# Reading a STAS-like domain through a nanobody's side chains

How does a binder grip a surface that is partly oily and partly charged? That was the problem posed by this site on a STAS-like domain-containing protein from Comamonadaceae. Helices and a short strand placed hydrophobic side chains beside charged ones and beside backbone groups. Covering the first kind releases water favorably, while covering the others carries a cost unless they receive new partners.

The target sequence was: MMSLTQLSLHQLALGPSGQGSALGSRARAVGLRRQVEAALEEGSKVVLDFDGVQATQSFVDELIGVVVLERGPDVLRQVSFKRCSTDMKAIVSFVVSDRAKQHLASLA

The starting nanobody was: QVQLQESGGGLVQAGGSLRLSCAASGTGLFVLIMGWYRQAPGKEREFVAAIRFSGSTAYADSVKGRFTISRDNAKNTVYLQMNSLKPEDTAVYYCAVEAYLFSVSRAYKYWGQGTQVTVSS

Structure prediction before any mutation:
Amino acid sequence: MMSLTQLSLHQLALGPSGQGSALGSRARAVGLRRQVEAALEEGSKVVLDFDGVQATQSFVDELIGVVVLERGPDVLRQVSFKRCSTDMKAIVSFVVSDRAKQHLASLA
Amino acid sequence: QVQLQESGGGLVQAGGSLRLSCAASGTGLFVLIMGWYRQAPGKEREFVAAIRFSGSTAYADSVKGRFTISRDNAKNTVYLQMNSLKPEDTAVYYCAVEAYLFSVSRAYKYWGQGTQVTVSS
Repeated sequence: MMSLTQLSLHQLALGPSGQGSALGSRARAVGLRRQVEAALEEGSKVVLDFDGVQATQSFVDELIGVVVLERGPDVLRQVSFKRCSTDMKAIVSFVVSDRAKQHLASLA
Repeated sequence: QVQLQESGGGLVQAGGSLRLSCAASGTGLFVLIMGWYRQAPGKEREFVAAIRFSGSTAYADSVKGRFTISRDNAKNTVYLQMNSLKPEDTAVYYCAVEAYLFSVSRAYKYWGQGTQVTVSS
């Protein structure tokens, strides 16, 4: 039975209201990515909850794009993206697809 | 909504070859695995071959060396080249696709309608 790890992203303020938003967002994305990586190593399911979050493409790329690049798109079996706005769904889909293509190219 | 379009079945003599194709279409999806199952009359559906996005493949023992699976990721299309066909390969061949739908953040398995392959002696 696969356990569940839920990561809530709503605490991250993106944009002008947060100090050093681009840098701070990337640093937080790296920290969250390490939690994603740990959960994947354990065989856990990961839920990324985007409630109240308007993340940049670079944040999404650091959070999950790097994981897809390094491990391949099969990690999606263990990852859910909940409560994404229409715009966030488009960003996530683009990042995942783009990095999956790069993963395949790296295997050549 | 994911749609699968299969083609390439038919009647062939033993020792002959056929190539099956299956194209997956839909919006907001990522196709993880594509493959083929088959079902002969009176038997349960059985695994034939599968290929991951990476190109990694798996085959049933009964078809290894005779069948080759490949995929075109740009077209979301999988192919099954079937060589050295035997009468026991006669079955309905079903395309099977596992696709992740971003709208609901889940992977689902989808089945084609099936295409008949008949291998005569």

Nothing here was measured in an experiment; the structures and the binding effects alike were computational predictions. Residues were numbered sequentially along each chain, without an antibody numbering scheme. At each step, a script made a substitution in the parent sequence, meaning the best design up to that point.

## 1. Phenylalanine 102 to aspartate

In the nanobody's CDR3 loop, Phe102 lay against Val92, Ser93 and Val96 of a target helix. Changing it to aspartate was predicted to be severely damaging, and the parent sequence was kept. The variant could not be placed on the target with confidence. A short carboxylate probably could neither cover the valines nor make up for the water it would shed beside them.

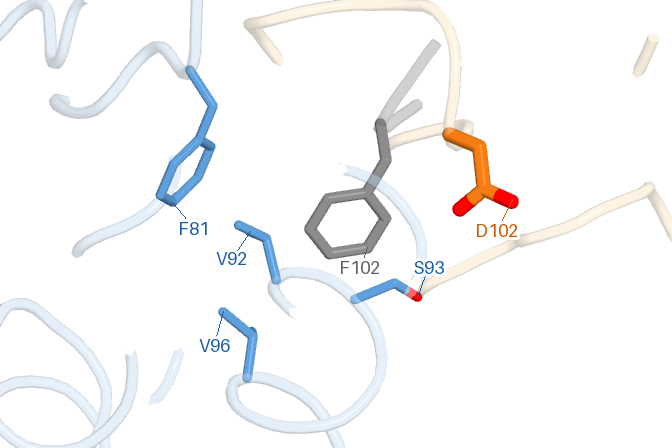
Phenylalanine 102 to aspartate, laid onto the parent's pose near target Phe81, Val92, Ser93 and Val96, with the old side chain gray, the new one orange and the target's residues blue. Only one of the repeated predictions is pictured each time, with dashes for its possible hydrogen bonds; a bond that most other predictions lack is treated as absent in the text.

## 2. Phenylalanine 53 to leucine

Phe53, in CDR2, touched the target's Pro73, Ala100, Lys101 and Leu104. With leucine there, the modelled interaction got weaker, and the substitution was dropped. Of those partners, Leu53 reached only Leu104, and the nanobody's Tyr100 also lost a hydrogen bond to the backbone of target Val79, although a few contacts formed elsewhere. Leucine kept the oily character but apparently lacked the breadth of a ring.

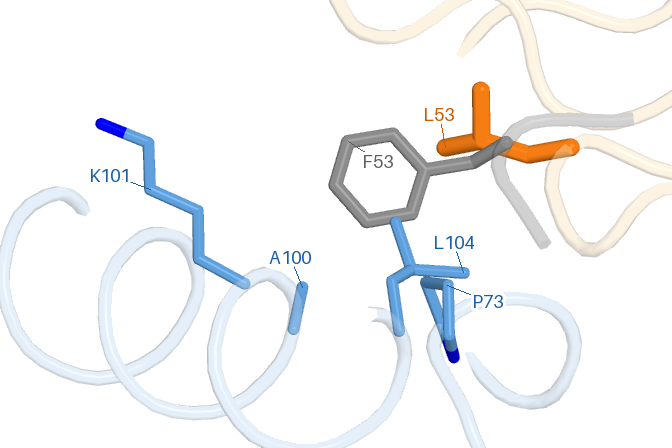
Phenylalanine 53 to leucine, with target Pro73, Ala100, Lys101 and Leu104.

## 3. Leucine 32 to tyrosine

The CDR1 residue Leu32 rested on Pro73 and Leu76 of the target. Tyrosine in its place was far inferior by the score and was not kept. No reliable pose emerged. One plausible reading was that this spot suited leucine's compact, branched shape and could not accommodate a long, rigid ring.

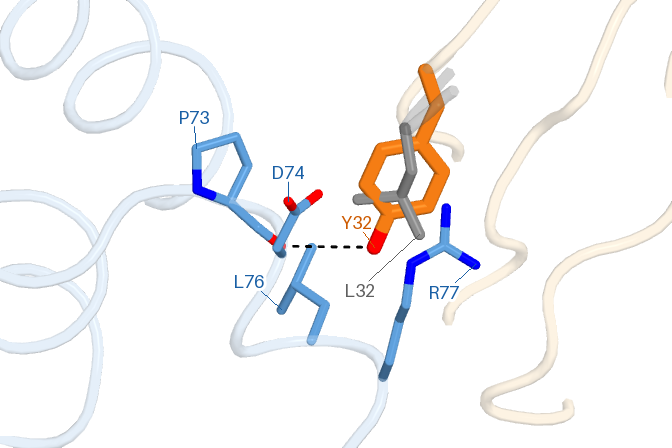
Leucine 32 to tyrosine, beside target Pro73, Asp74, Leu76 and Arg77.

## 4. Glutamate 98 to proline

Glu98, near the start of CDR3, formed a salt bridge with the target's Arg77. Proline was predicted to diminish binding sharply, so glutamate stayed. The model no longer settled on a binding arrangement. Proline removed the negative charge, but it also restricts the backbone and lacks an amide hydrogen, so the lost bridge, a distorted loop or both could have been responsible.

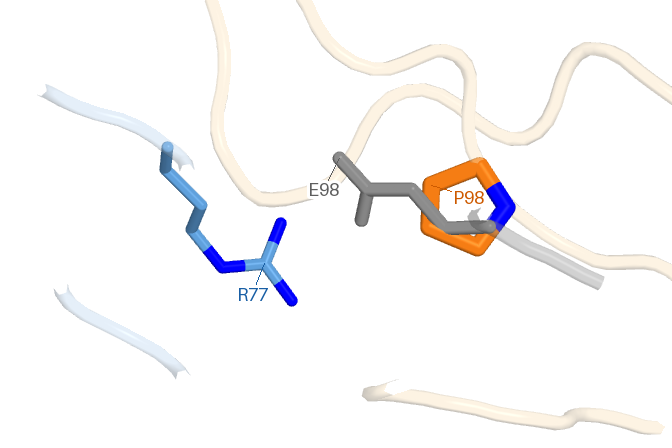
Glutamate 98 to proline, laid onto the parent's pose next to target Arg77.

## 5. Phenylalanine 53 to tyrosine

This substitution added a hydroxyl to the CDR2 ring that contacted target Pro73, Ala100, Lys101 and Leu104. It was predicted to be advantageous, and the variant became the parent sequence. Tyr53 still covered Pro73, Ala100 and Leu104, and now made a hydrogen bond to the backbone of Lys101. The likely benefit was a polar contact gained without giving up the aromatic surface.

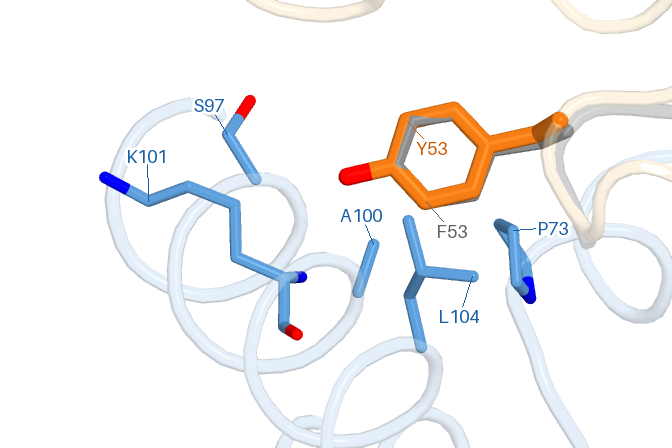
Phenylalanine 53 to tyrosine, with target Pro73, Ser97, Ala100, Lys101 and Leu104.

## 6. Tyrosine 100 to glycine

The nanobody's Tyr100, in CDR3, sat on target Leu76 and Phe81 and hydrogen-bonded to the backbone of Val79. Glycine was predicted to be highly damaging and was discarded. The variant's position on the target became uncertain. Removing the side chain presumably took away the packing and the hydrogen bond together, and may have loosened the loop too.

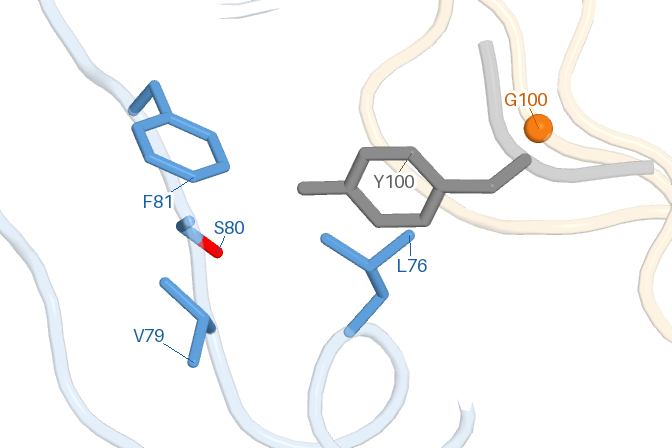
Tyrosine 100 to glycine, laid onto the parent's pose by target Leu76, Val79, Ser80 and Phe81.

## 7. Phenylalanine 102 to leucine

In the current parent sequence, the nanobody's Phe102 touched target Phe81 as well as Val92, Ser93 and Val96. Leucine made the modelled interaction much weaker, and phenylalanine remained. There was no trustworthy pose to inspect. Since leucine is also hydrophobic, the result suggested that this patch needed the size or flat face of the ring.

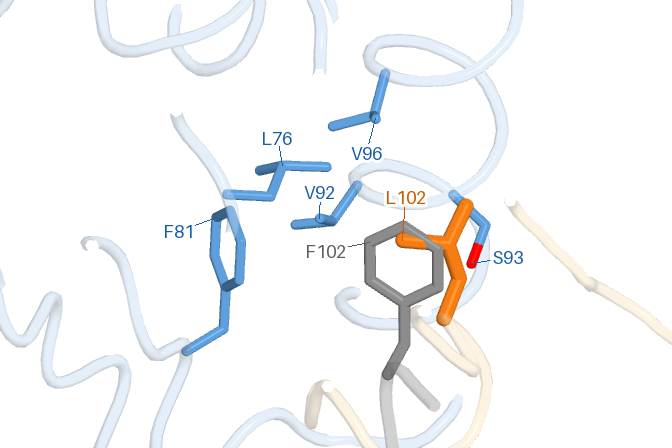
Phenylalanine 102 to leucine, among target Leu76, Phe81, Val92, Ser93 and Val96.

## 8. Phenylalanine 102 to glutamate

Here the same ring, lying on target Phe81, Val92, Ser93 and Val96, gave way to glutamate. By the score, this variant was greatly inferior, and it was set aside. It did not dock convincingly. Glutamate reaches farther than aspartate, but it still offered a charge to a mostly nonpolar patch, and like both earlier replacements it lacked the ring that seemed to matter.

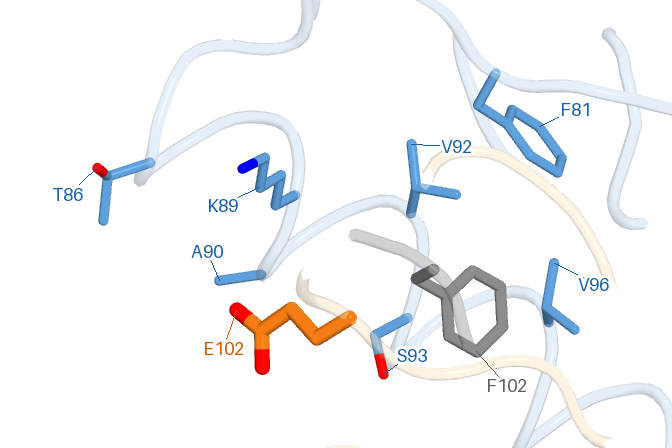
Phenylalanine 102 to glutamate, near target Phe81, Lys89, Val92, Ser93 and Val96.

## 9. Tyrosine 108 to leucine

Tyr108, late in CDR3, had no consistent contact with the target. Leucine was predicted to be tolerated, with essentially no change, and the parent sequence stayed as it was. Leu108 did not engage the target either, which probably explained why this ring could be exchanged so cheaply.

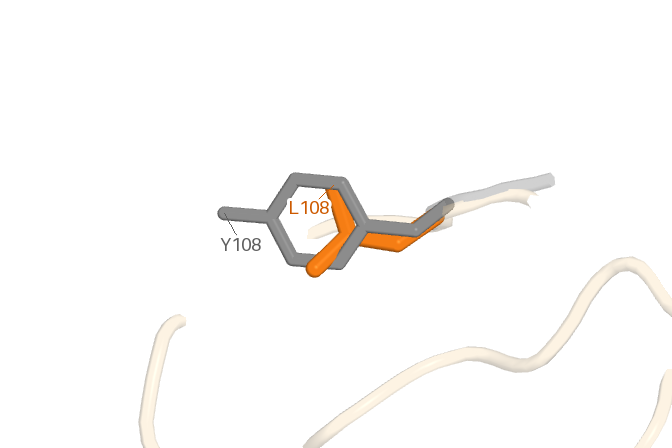
Tyrosine 108 to leucine, with no target residue close enough to be drawn.

## 10. Tyrosine 100 to phenylalanine

This step removed only the hydroxyl from the nanobody's Tyr100, which touched target Leu76 and Phe81 and bonded to the Val79 backbone. The substitution was predicted to diminish binding and was not adopted. Phe100 kept the packing but lost the hydrogen bond. Other contacts shifted as well, including loss of the bond from the nanobody's Tyr53 to target Lys101. Taken with the larger setback from glycine, this suggested that both ring and hydroxyl contributed.

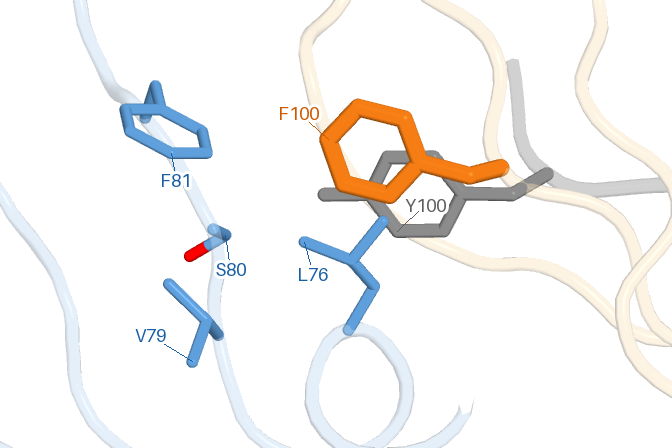
Tyrosine 100 to phenylalanine, with target Leu76, Val79, Ser80 and Phe81.

## 11. Tyrosine 53 to arginine

The nanobody's Tyr53 covered target Pro73, Ala100 and Leu104 while bonding to the backbone of Lys101. With arginine, the modelled interaction got far weaker, so tyrosine was retained. No well-defined complex was predicted. Arginine can donate hydrogen bonds, but it probably covered this nonpolar surface poorly, and it would have brought a positive charge near the target's lysine.

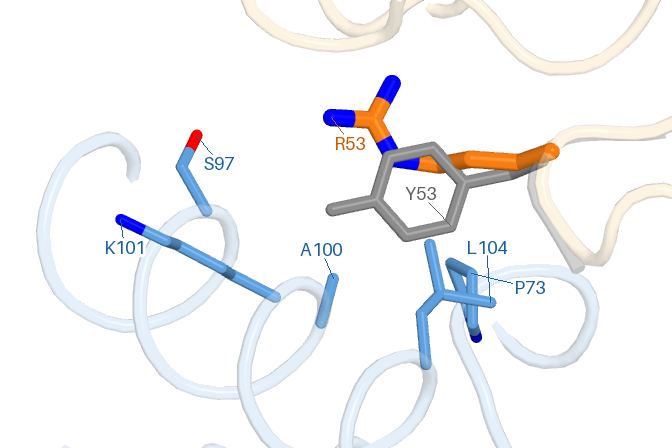
Tyrosine 53 to arginine, beside target Pro73, Ser97, Ala100, Lys101 and Leu104.

## 12. Serine 105 to threonine

Ser105, in CDR3, lay along the target's strand, touching Ser80 and hydrogen-bonding to the backbone of Phe81. Threonine was inferior by the score and went no further. Thr105 kept that bond, added a backbone-to-backbone bond with Phe81 and packed against it in place of Ser80, while the nanobody's Tyr53 lost its bond to target Lys101. The local contacts did not explain the decline, though the extra methyl group may have nudged the binder out of position.

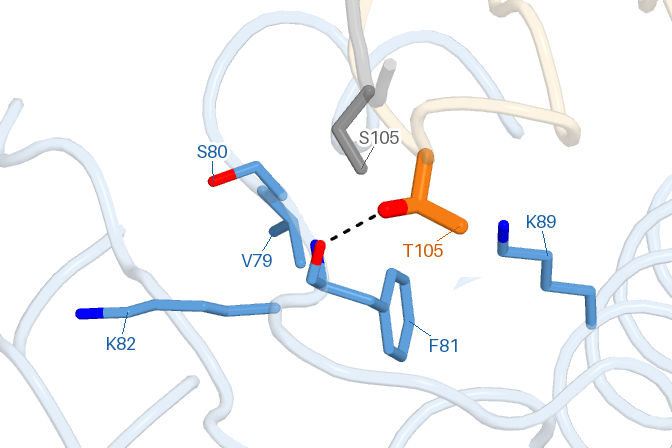
Serine 105 to threonine, along target Val79, Ser80, Phe81 and Lys82.

## 13. Leucine 32 to methionine

By this point, the nanobody's Leu32 contacted target Pro73 and Arg77. Methionine was predicted to be very damaging, and leucine was kept. The model gave no dependable placement for the variant. Methionine is similar in size and also nonpolar, but unbranched and more flexible. Together with the tyrosine result, this pointed toward a requirement for leucine's particular shape.

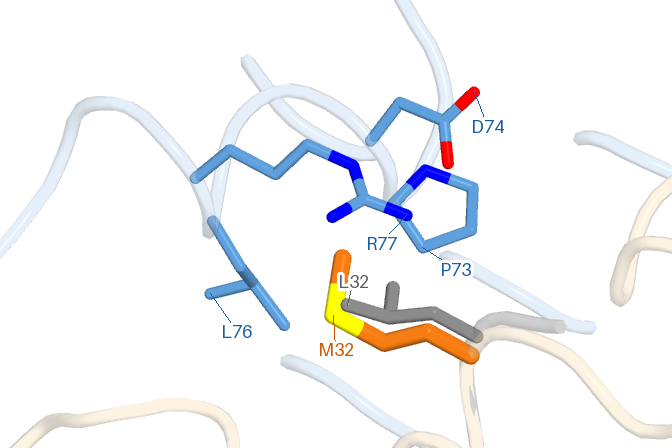
Leucine 32 to methionine, with target Pro73, Asp74, Leu76 and Arg77.

## 14. Tyrosine 53 to lysine

Lysine replaced the CDR2 tyrosine that rested on target Pro73, Ala100 and Leu104 and bonded to the Lys101 backbone. Predicted binding diminished steeply, leaving the parent sequence unchanged. As with arginine, the pose could not be established. The variants at this position suggested an order of preference: an aromatic ring first, leucine next, and a flexible cation well behind.

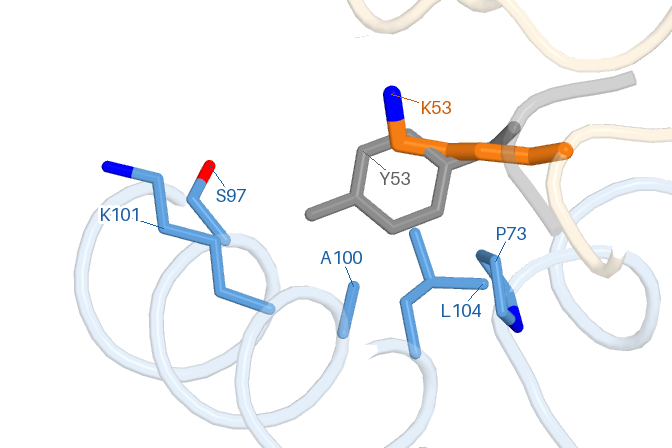
Tyrosine 53 to lysine, near target Pro73, Ser97, Ala100, Lys101 and Leu104.

## 15. Leucine 101 to aspartate

The nanobody's Leu101, between Tyr100 and Phe102 in CDR3, had no consistent contact with the target. Aspartate was predicted to boost binding, and this variant became the parent sequence, carrying Tyr53 with it.

Asp101 also stayed off the target. Elsewhere, the nanobody's Phe30 gained contact with target Val96, Ile33 reached Arg77, and Leu32 moved from Arg77 to Leu76. Its Tyr53 and Tyr100 lost their hydrogen bonds to the target's Lys101 and Val79 backbones, so those bonds were apparently not indispensable. The contacts gave no clear explanation for the gain; aspartate may have suited an exposed position or favored a useful loop shape.

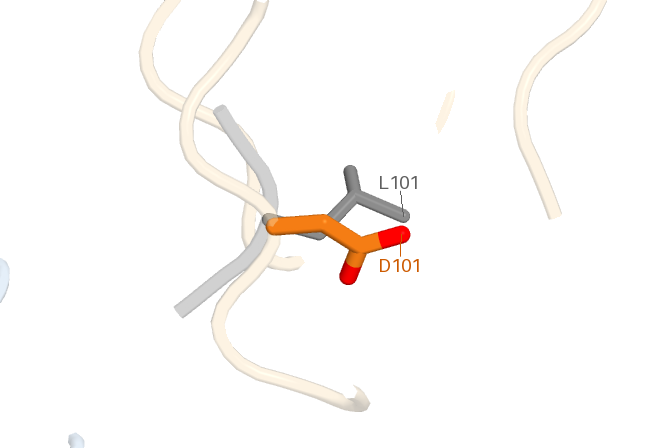
Leucine 101 to aspartate, with no target residue near enough to be shown.

## 16. Glycine 28 to leucine

Gly28, in CDR1, made no lasting contact with the target. With leucine there, the modelled interaction got stronger, and the substitution joined Tyr53 and Asp101 in the parent sequence.

Leu28 did not engage the target itself, but its neighbor Leu29 now packed against target Phe81, Val92 and Val96. In exchange, the nanobody's Leu32, Ile33 and Phe102 lost contact with target Leu76, Arg77 and Ser93, respectively. Replacing a flexible glycine may have favored a loop conformation that presented Leu29 to the hydrophobic patch.

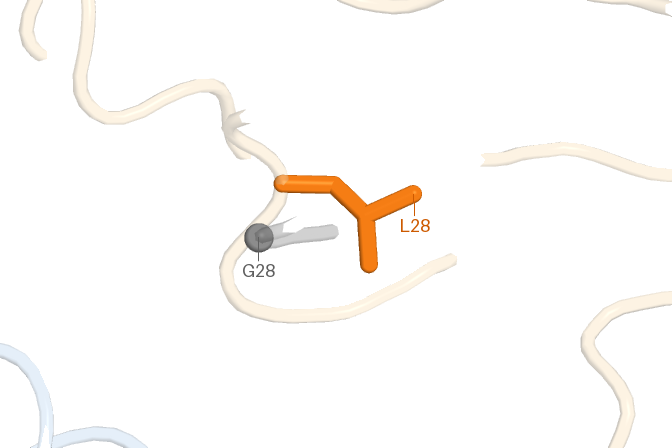
Glycine 28 to leucine, with no target residue within drawing range.

## 17. Serine 105 to phenylalanine

The nanobody's Ser105 now touched target Lys82 and made a hydrogen bond from its backbone to Ser80. Phenylalanine was far inferior by the score, and serine stayed. Phe105 gave up those contacts and reached target Phe81, Cys84, Lys89 and Val92. Although the nanobody's Tyr100 and Phe102 recovered some contacts, its Leu29 lost Phe81, Val92 and Val96. The new ring seemed to compete for a surface that the binder already covered.

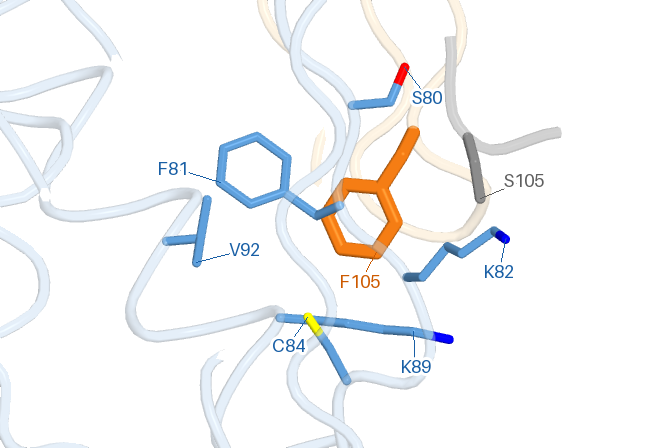
Serine 105 to phenylalanine, among target Ser80, Phe81, Lys82, Cys84, Lys89 and Val92.

## 18. Serine 105 to methionine

The same serine, bonded to target Ser80 and touching Lys82, was changed to methionine. This was predicted to be strongly damaging and was not carried forward. Met105 packed against target Phe81, Lys89 and Val92, and the nanobody's Leu29 again lost its hydrophobic contacts, despite gains by Phe102 and Ser103. Every larger residue tried here had fared worse than serine, suggesting that a small side chain let the loop lie properly along the strand.

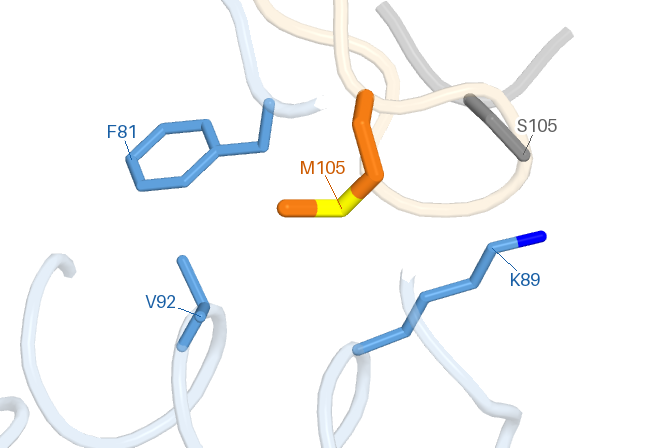
Serine 105 to methionine, with the old binder laid onto the new pose by target Phe81, Lys89 and Val92.

## 19. Serine 54 to aspartate

Ser54, in CDR2, only grazed the target's Leu104. Aspartate made the modelled interaction much weaker, and the parent sequence was retained. Asp54 brushed target Leu104 and Leu107, and the nanobody's Glu98 lost its packing against target Arg77. Such small changes did not account for so large a decline, although a charge beside two leucines may have been costly.

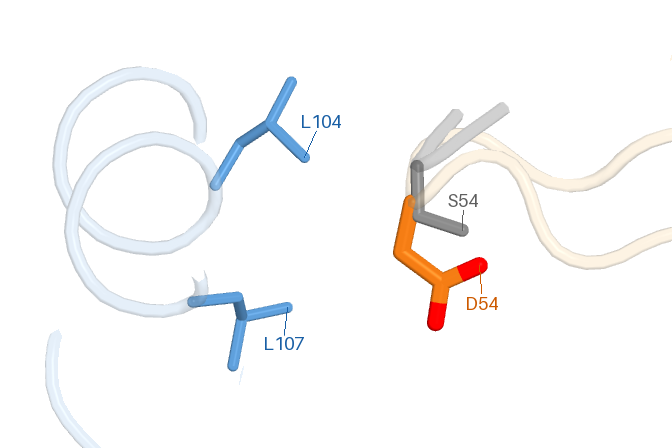
Serine 54 to aspartate, next to target Leu104 and Leu107.

## What this target wanted from a binder

The best design overall came from step 16 and combined glycine 28 to leucine, phenylalanine 53 to tyrosine and leucine 101 to aspartate. It was far superior to the start by the score, and its interface was predicted with confidence.

Its sequence was: QVQLQESGGGLVQAGGSLRLSCAASGTLLFVLIMGWYRQAPGKEREFVAAIRYSGSTAYADSVKGRFTISRDNAKNTVYLQMNSLKPEDTAVYYCAVEAYDFSVSRAYKYWGQGTQVTVSS

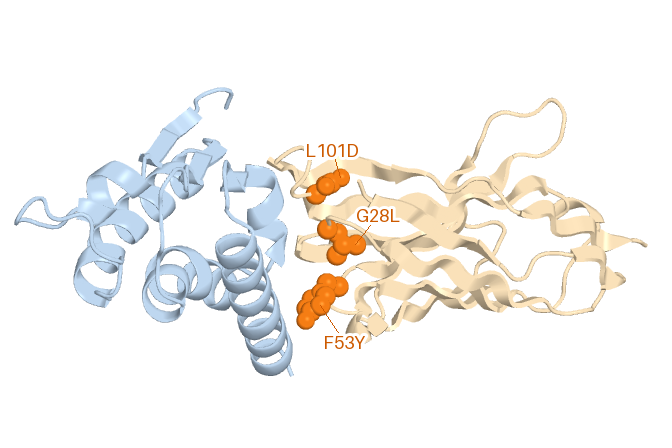
The whole final complex, with the target pale blue, the binder pale orange and the side chains that differ from the start as orange spheres.

The predictions favored aromatic side chains at nanobody positions 53, 100 and 102. In the final model, Tyr53 covered target Ala100 and Leu104 and again bonded to the Lys101 backbone. The nanobody's Tyr100 lay on target Leu76, Ser80 and Phe81, now bonding to the Phe81 backbone, while Phe102 rested on target Lys89 and Val92. Tyrosine was preferred at the first two positions, where backbone partners lay within reach.

CDR1 supplied further hydrophobic cover. Leucine was favored at position 32, against target Pro73 and Arg77. Leu29 lay on target Phe81, Val92, Ser93 and Val96, and Phe30 on Pro73, Leu76, Val96 and Ala100, though neither was itself varied. For polar contacts, the predictions favored a small serine at 105 along the target's strand and glutamate at 98 opposite target Arg77, although the latter was compared only with proline. Away from direct contact, they favored leucine at 28 and aspartate at 101, possibly through loop shape.

The predictions argued against giving up the rings at nanobody positions 53, 100 and 102, and against positive charge at 53, negative charge at 54 or 102, and added bulk at 105. They favored hydrophobic side chains of the right shape, since oiliness alone was repeatedly not enough.